Designing a minibinder against the hepatic lectin-like protein of Engraulis encrasicolus

The target is the hepatic lectin-like protein of Engraulis encrasicolus.

Target sequence: MRILEANLTDMTQRLESLQVSYDNATVVIRTLEANLTDVQEEAWEKFSDGWKYFNGNYYYFPTDRKTWADSRDACVTMGGHLVIIETQEEQYFLQEQKPDNYCWIGLTDSAKEGEWRWVDNTLLNNNITFWAGSQPDGNDPLGQDCIGLWTFTNTGQLLWDDKYCGLEDIYICEASI

Starting binder sequence: MKKKKKKKKKKKENKKSFKEYTLDKAKKLMKKIFDTLGNDMDEITYEIVLEVIEKKIDKPLKQ

Backbone model:
Amino acid sequence: MRILEANLTDMTQRLESLQVSYDNATVVIRTLEANLTDVQEEAWEKFSDGWKYFNGNYYYFPTDRKTWADSRDACVTMGGHLVIIETQEEQYFLQEQKPDNYCWIGLTDSAKEGEWRWVDNTLLNNNITFWAGSQPDGNDPLGQDCIGLWTFTNTGQLLWDDKYCGLEDIYICEASI
Amino acid sequence: MKKKKKKKKKKKENKKSFKEYTLDKAKKLMKKIFDTLGNDMDEITYEIVLEVIEKKIDKPLKQ
């Protein structure tokens, strides 16, 4: 009898603890629902317009083709900038979108030959790069190289490739919340 | 056909992004609520809330 009574007491205490957890969850759920309505209203317009969300940033994949400079300006007009790739996770996210063609990103050495800068004027972090093969190769006879993403058919990898900034290609815009 | 497929895929991706953004905000708010209470979030409470919110988040409540 004492063993059975001890088991019943233990089971009762466990049920009471579970009920407390359930009651706490109910309060948190109500609070979340009340606060998320405003957040959802602000976000729905952006996502209905075709923006995608990843890890704190919005991304837009226009289908029109522009030079690098016109692409930069178009992203700014939309309230963002040409994409800046800072992490491996961000590069993999862009790869999952499987852009159909060469896509401009916000990296260039136009201000100083051989010095790669993002559109926010920060220097390229050489520890986080995704160059194709022996890129950058400096093949632009005008000395102005701009960077885009390209899917290499033999590997399926999305990598960075440099081209003349005056070529017209699609591009990727990024905006922060 | 290709245009129709791209439009349908884009609509699906918009819905996914809205759900992911809303869930991310919900998780951050959950953390803030539990920090305000001065206690670590009990695992059972966290899982209950997360599961319920994940099932409810698809589009704006007014829609």

All structures here are models, and all effects on binding are computed from them rather than measured.

Problem. The starting binder is our first template, the design on which mutations are made. Its L29 rests against target L32, while its T45 contacts target N24 and A25 and hydrogen-bonds to the backbone of S21. What do L29I and T45N do?

Solution. The variant ranks lower than the template. It cannot be placed reliably on the target, so there are no new contacts to explain why.

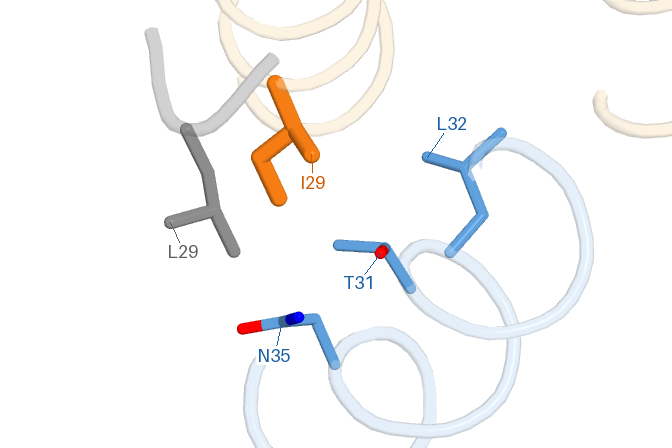
L29I beside target T31, L32 and N35, with the old side chain gray, the new one orange and target residues blue. Dashes in these pictures mark polar contacts in a single prediction; the discussion ignores those that don't recur across predictions.

Problem. Binder E20 only grazes target Y53. What if E20Q is combined with L29A, which shortens the side chain facing target L32?

Solution. The pair is predicted to be deleterious. The binding geometry is uncertain, though alanine plausibly covers less of target L32.

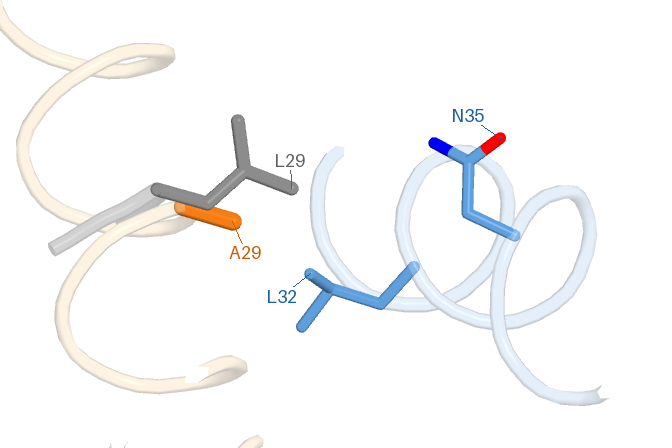
L29A near target L32 and N35.

Problem. Binder S17 meets target F47, K52 and Y53, hydrogen-bonding to the Y53 backbone. Binder Y21 lies among target V39, A43, F47, Y53 and I177, and loop residue P60 touches target W44. How do S17Y, Y21H and P60I fare?

Solution. This variant scores far below the template, and its placement is unresolved. Tyrosine may crowd position 17, or histidine may be too polar for position 21.

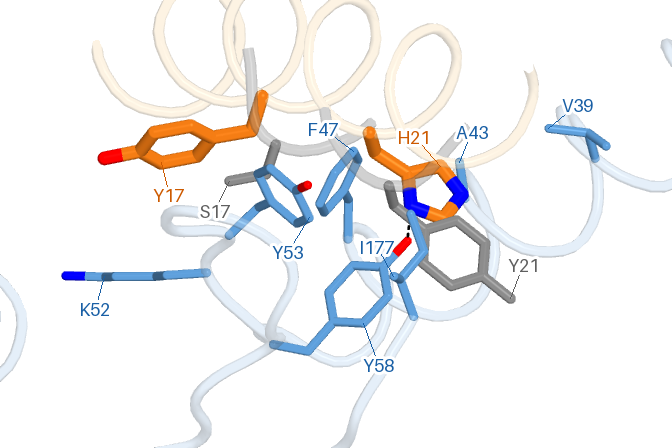
Y21H and S17Y among target V39, A43, F47, K52, Y53, Y58 and I177.

Problem. S17T adds a methyl group to the residue bonded to the backbone of target Y53. K56F replaces a second-helix lysine that forms a salt bridge with target E33. What follows?

Solution. Together they are predicted to destabilize the complex. No dependable arrangement emerges, but phenylalanine cannot form a salt bridge, which may contribute.

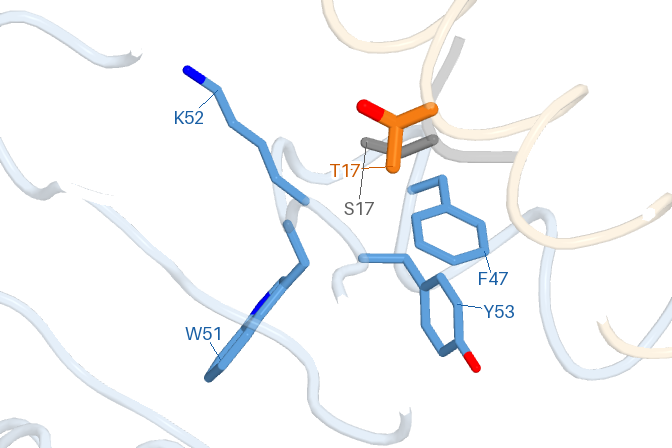
S17T, with the variant laid onto the earlier design's pose, near target F47, W51, K52 and Y53.

Problem. In the binder's first helix, T22 contacts target Q40 and A26 brushes target L32 and L36. Loop residue I57 just reaches target Q40. Where do T22H, A26I and I57S leave the design?

Solution. It is expected to be a much weaker binder. Histidine and isoleucine might fit poorly against the target helix, but without a trustworthy structure the cause stays open.

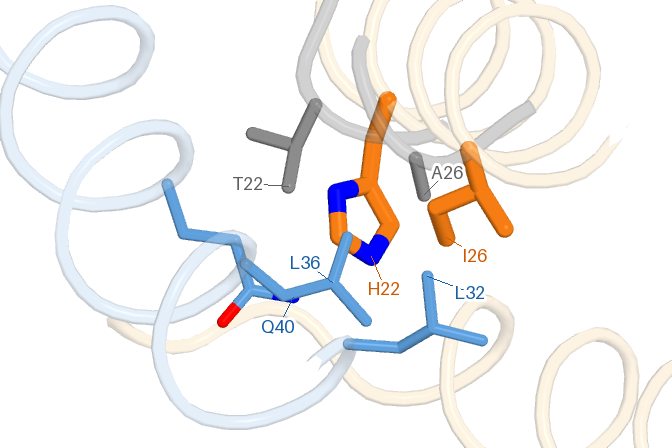
T22H and A26I opposite target L32, L36 and Q40.

Problem. Binder F18 lies against target Q40, W44 and F47, binder Y21 occupies the patch around target A43 and Y53, and binder V49 meets target A25, V28 and I29. What is the effect of F18Y, Y21F and V49A?

Solution. The combination ranks lower. Y18 hydrogen-bonds to target Q40 but leaves W44 and F47, F21 stays in roughly the same patch, and A49 retains only target V28. Lost nonpolar contact may outweigh the new hydrogen bond.

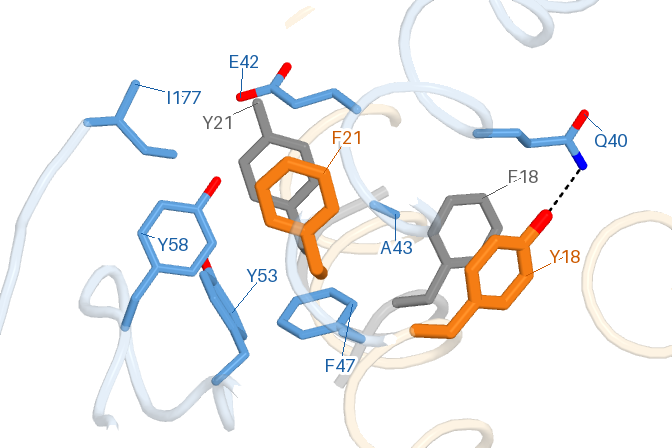
Y21F and F18Y with target Q40, E42, A43, F47, Y53, Y58 and I177.

Problem. Binder K10 hardly reaches target G50, and binder V52 sits against target I29. Do K10I and V52N shift the balance?

Solution. They are predicted to be neutral, and the template is kept. I10 reaches target W44 and S48, and N52 still meets target I29. Elsewhere P60 leaves target W44 and K62 loses its salt bridge to target E41, so gains and losses may cancel.

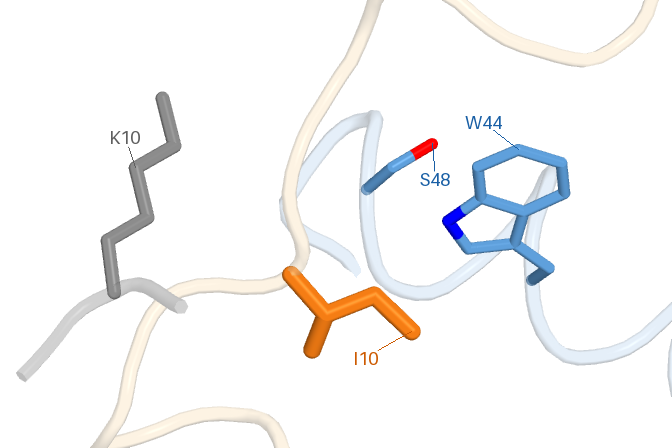
K10I by target W44 and S48, with the old binder laid onto the new pose.

Problem. Binder N14 touches target F47 and hydrogen-bonds to its backbone, Y21 sits in the patch around target A43 and Y53, and T22 meets target Q40. What happens with N14L, Y21F and T22M, all in the first helix?

Solution. They are predicted to stabilize the complex, and the variant becomes the template. L14 contacts target W44, F47 and S48, F21 adds target Y58 to its neighbors, and M22 spans target L36, V39 and Q40. This surface is rich in aromatic and aliphatic groups, so less polar partners probably suit it, although no single mutation can be credited.

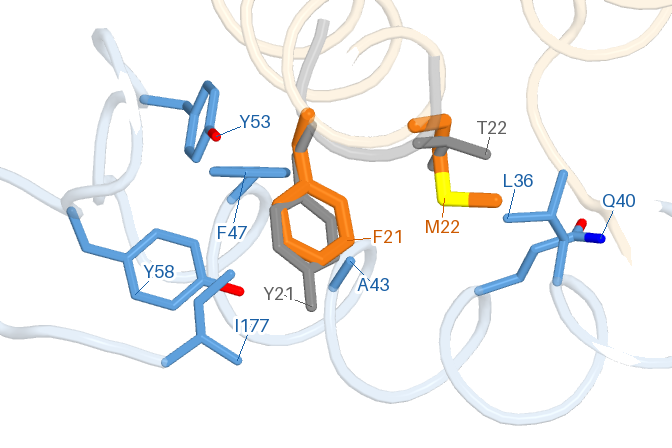
Y21F and T22M with target L36, Q40, A43, F47, Y53, Y58 and I177.

Problem. In this template, F18 contacts target Q40, A43, W44 and F47, E20 leans on target Y53, and loop residue L61 meets target Q40. How does a variant with F18W, E20K and L61A compare?

Solution. It scores below the template. The larger W18 ring finds no new partners, K20 only skims target Y53 and F54, and A61 has no lasting contact. Binder P60 also leaves target W44. The variant seems to surrender contact for little in return.

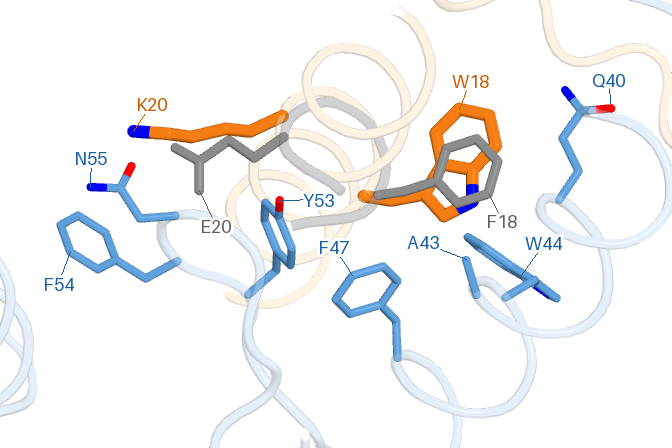
F18W and E20K near target Q40, A43, W44, F47, Y53, F54 and N55.

Problem. Binder L29 now touches target L32, N35 and L36, while binder L37, late in the first helix, has no persistent partner. What do you expect from L29Q and L37N?

Solution. The pair is predicted to be beneficial and is carried forward. Q29 keeps target L32 and N35, and N37 still lacks a partner, so the contacts offer no clear explanation. Glutamine may suit a partly polar site, being long enough to lie along leucine while offering an amide to asparagine. Removing a possibly exposed leucine at position 37 could also help.

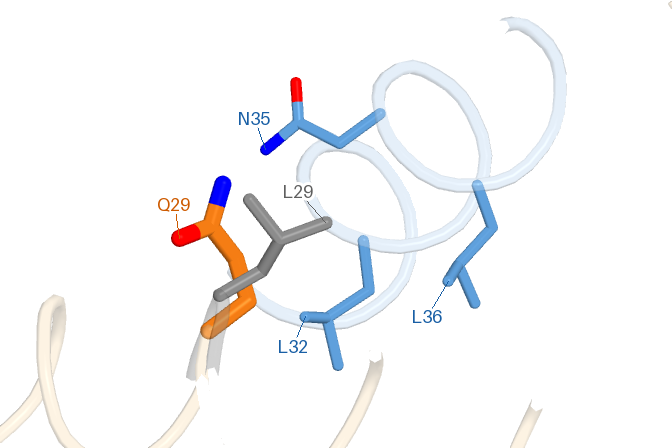
L29Q beside target L32, N35 and L36.

Problem. Binder S17 touches target F47 and bonds to the Y53 backbone, loop residue N39 has no regular target contact, and I44 rests on target S21. What comes of S17N, N39L and I44Q?

Solution. The variant is expected to be a stronger binder and takes over as the template. N17 keeps the backbone bond and adds target K52, L39 reaches target N24 and V27, and Q44 hydrogen-bonds to target S21. Binder D42 loses its bond to that serine, and T45 its bond to the serine's backbone. Amides at polar sites and a new nonpolar contact may together outweigh those losses.

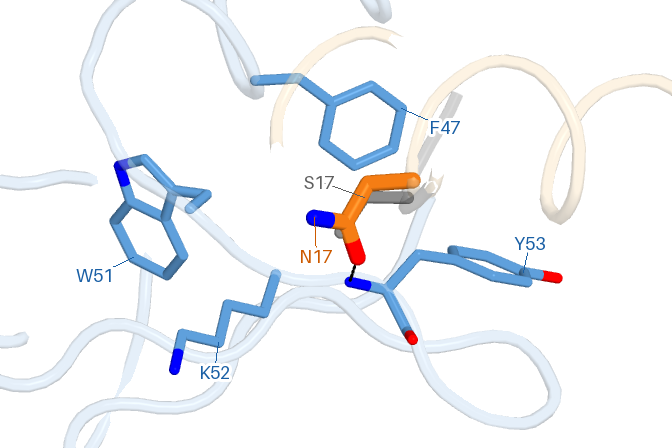
S17N with target F47, W51, K52 and Y53.

Problem. Neither M41 in the binder's loop nor Y46 in its second helix holds a contact with the target, whereas K56 pairs with target E33. How do M41Y, Y46D and K56S rank?

Solution. The variant ranks far lower. None of the new residues engages the target, the salt bridge is gone, and M30 and I48 lose target L32 and Y22, respectively. The missing charge pair is a likely contributor, consistent with the K56F variant, though the other mutations could disturb the binder's own fold.

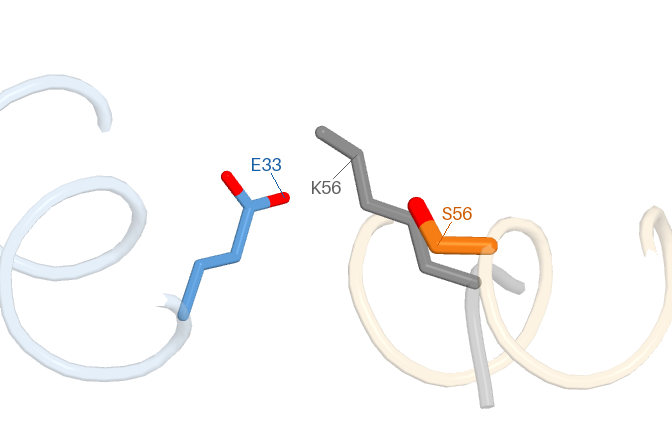
K56S opposite target E33.

Problem. Binder K25 lightly brushes target L36 and I177, and binder M30 lies against target L32. What is the net effect of K25R and M30A?

Solution. They are predicted to destabilize the complex. R25 gains contact with target L36 and V39, but A30 scarcely reaches target L32, and binder Q29 loses it too. Covering that leucine may matter more than what arginine adds.

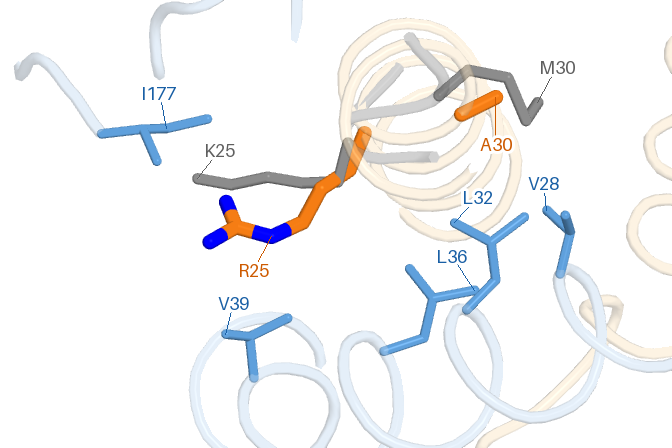
K25R and M30A with target V28, L32, L36, V39 and I177.

Problem. Binder L14 and F18 both contact target W44 and F47, with F18 also meeting Q40, while I33 touches target V28, T31 and L32. What about L14A, F18Y and I33A?

Solution. The variant scores about level with the template, which stays. A14 still reaches both aromatic residues, Y18 adds target A43, and A33 loses target V28 but keeps the others. Most partners survive, which may explain the tolerance, although opposing effects could be hidden.

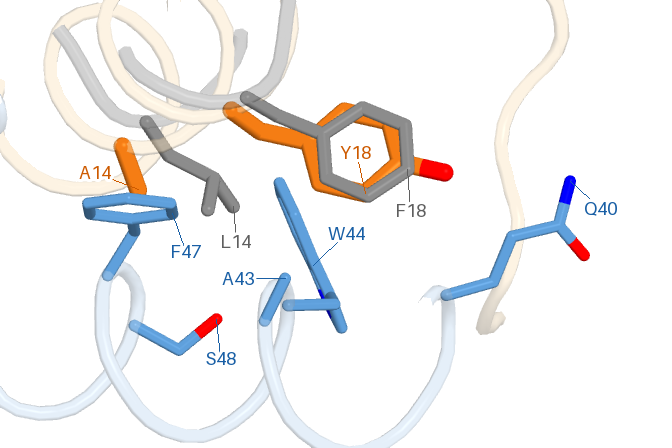
F18Y and L14A near target Q40, A43, W44, F47 and S48.

Problem. Binder T45 hydrogen-bonds to target S21 and touches N24 and A25. Suppose T45V swaps its hydroxyl for a methyl, while F18Y adds a hydroxyl to the ring facing target Q40, W44 and F47. Which way does the prediction go?

Solution. This pair is predicted to be deleterious. V45 keeps the same neighbors without the hydrogen bond, and Y18 again adds target A43. Since F18Y also appears in a neutral variant, suspicion falls on the lost threonine hydroxyl, though neither mutation is tested alone.

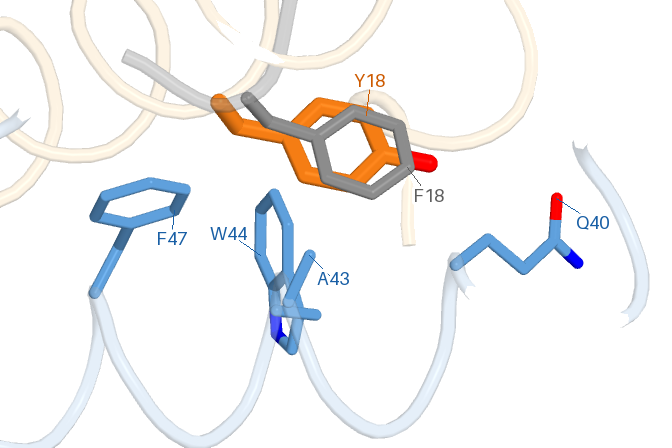
F18Y against target Q40, A43, W44 and F47.

Problem. Binder F34 contacts target V28, V49 covers target A25, V28 and I29, and T45 bonds to target S21. How does the complex respond to F34Y, T45V and V49A?

Solution. It is predicted to be strongly destabilized. Y34 only grazes target V28, V45 keeps just target A25, and A49 makes faint contact with target I29 and L32. Binder Q44 also loses its bond to target S21. A loosened hydrophobic patch probably compounds the missing hydrogen bonds.

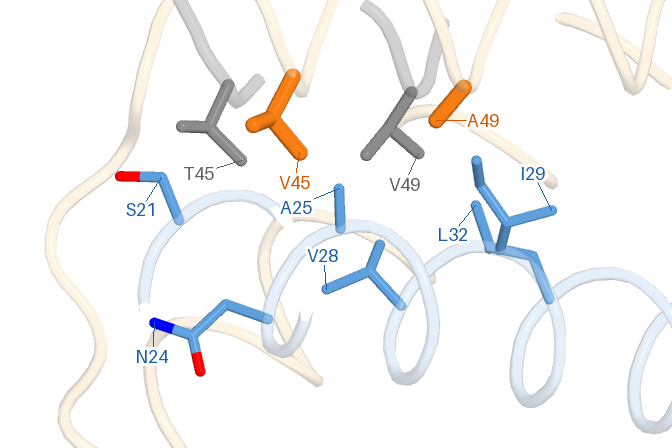
T45V and V49A along target S21, N24, A25, V28, I29 and L32.

Problem. Binder N37 now touches target V27, and L39 meets target N24 and V27. What do the larger side chains of N37R and L39F bring?

Solution. The variant scores far below the template. Both positions keep their partners, so their contacts do not explain the drop. The added bulk may shift nearby residues, since Q44 loses close contact with target S21 and T45 loses its hydrogen bond there.

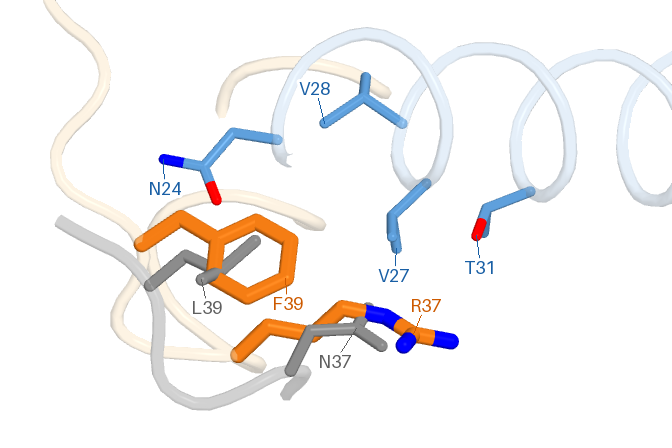
L39F and N37R by target N24, V27, V28 and T31.

The best design carries N14L, S17N, Y21F, T22M, L29Q, L37N, N39L and I44Q. It ranks far higher than the starting binder, and its interface is modelled with confidence.

Final binder sequence: MKKKKKKKKKKKELKKNFKEFMLDKAKKQMKKIFDTNGLDMDEQTYEIVLEVIEKKIDKPLKQ

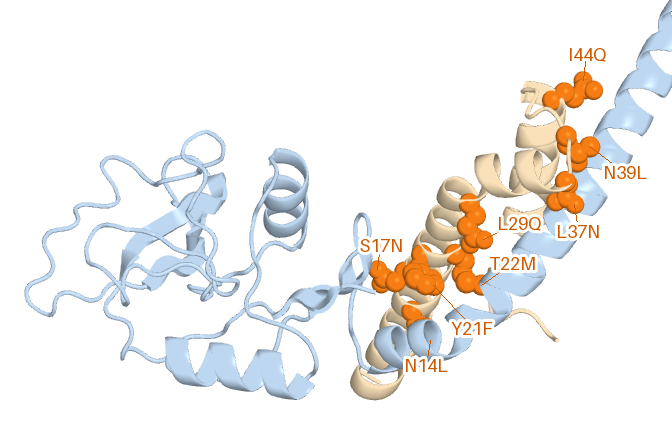
The final complex, with the target pale blue, the binder pale orange and side chains that differ from the start as orange spheres.

What, then, does this target want? Because mutations come in groups, each preference is an inference. The predictions favor nonpolar binder residues, L14, F18, F21 and M22, over the surface formed by target L36, V39, A43, W44, F47 and Y53, with asparagine at position 17 bonding to the Y53 backbone. They also favor keeping binder M30, F34 and V49 against the hydrophobic stretch of target A25, V28, I29 and L32, with leucine at position 39 beside target V27.

Polar sites are best matched, in these models, by polar partners: binder Q29 for target N35, Q44 and T45 for target S21, and K56 for target E33. Alanine at binder positions 14 and 33 appears tolerated. The predictions disfavor combinations that cut positions 30 or 49 to alanine, remove the hydroxyl at 45 or the charge at 56, put tyrosine at 17 with histidine at 21, put histidine at 22 with isoleucine at 26, or enlarge 37 and 39 together.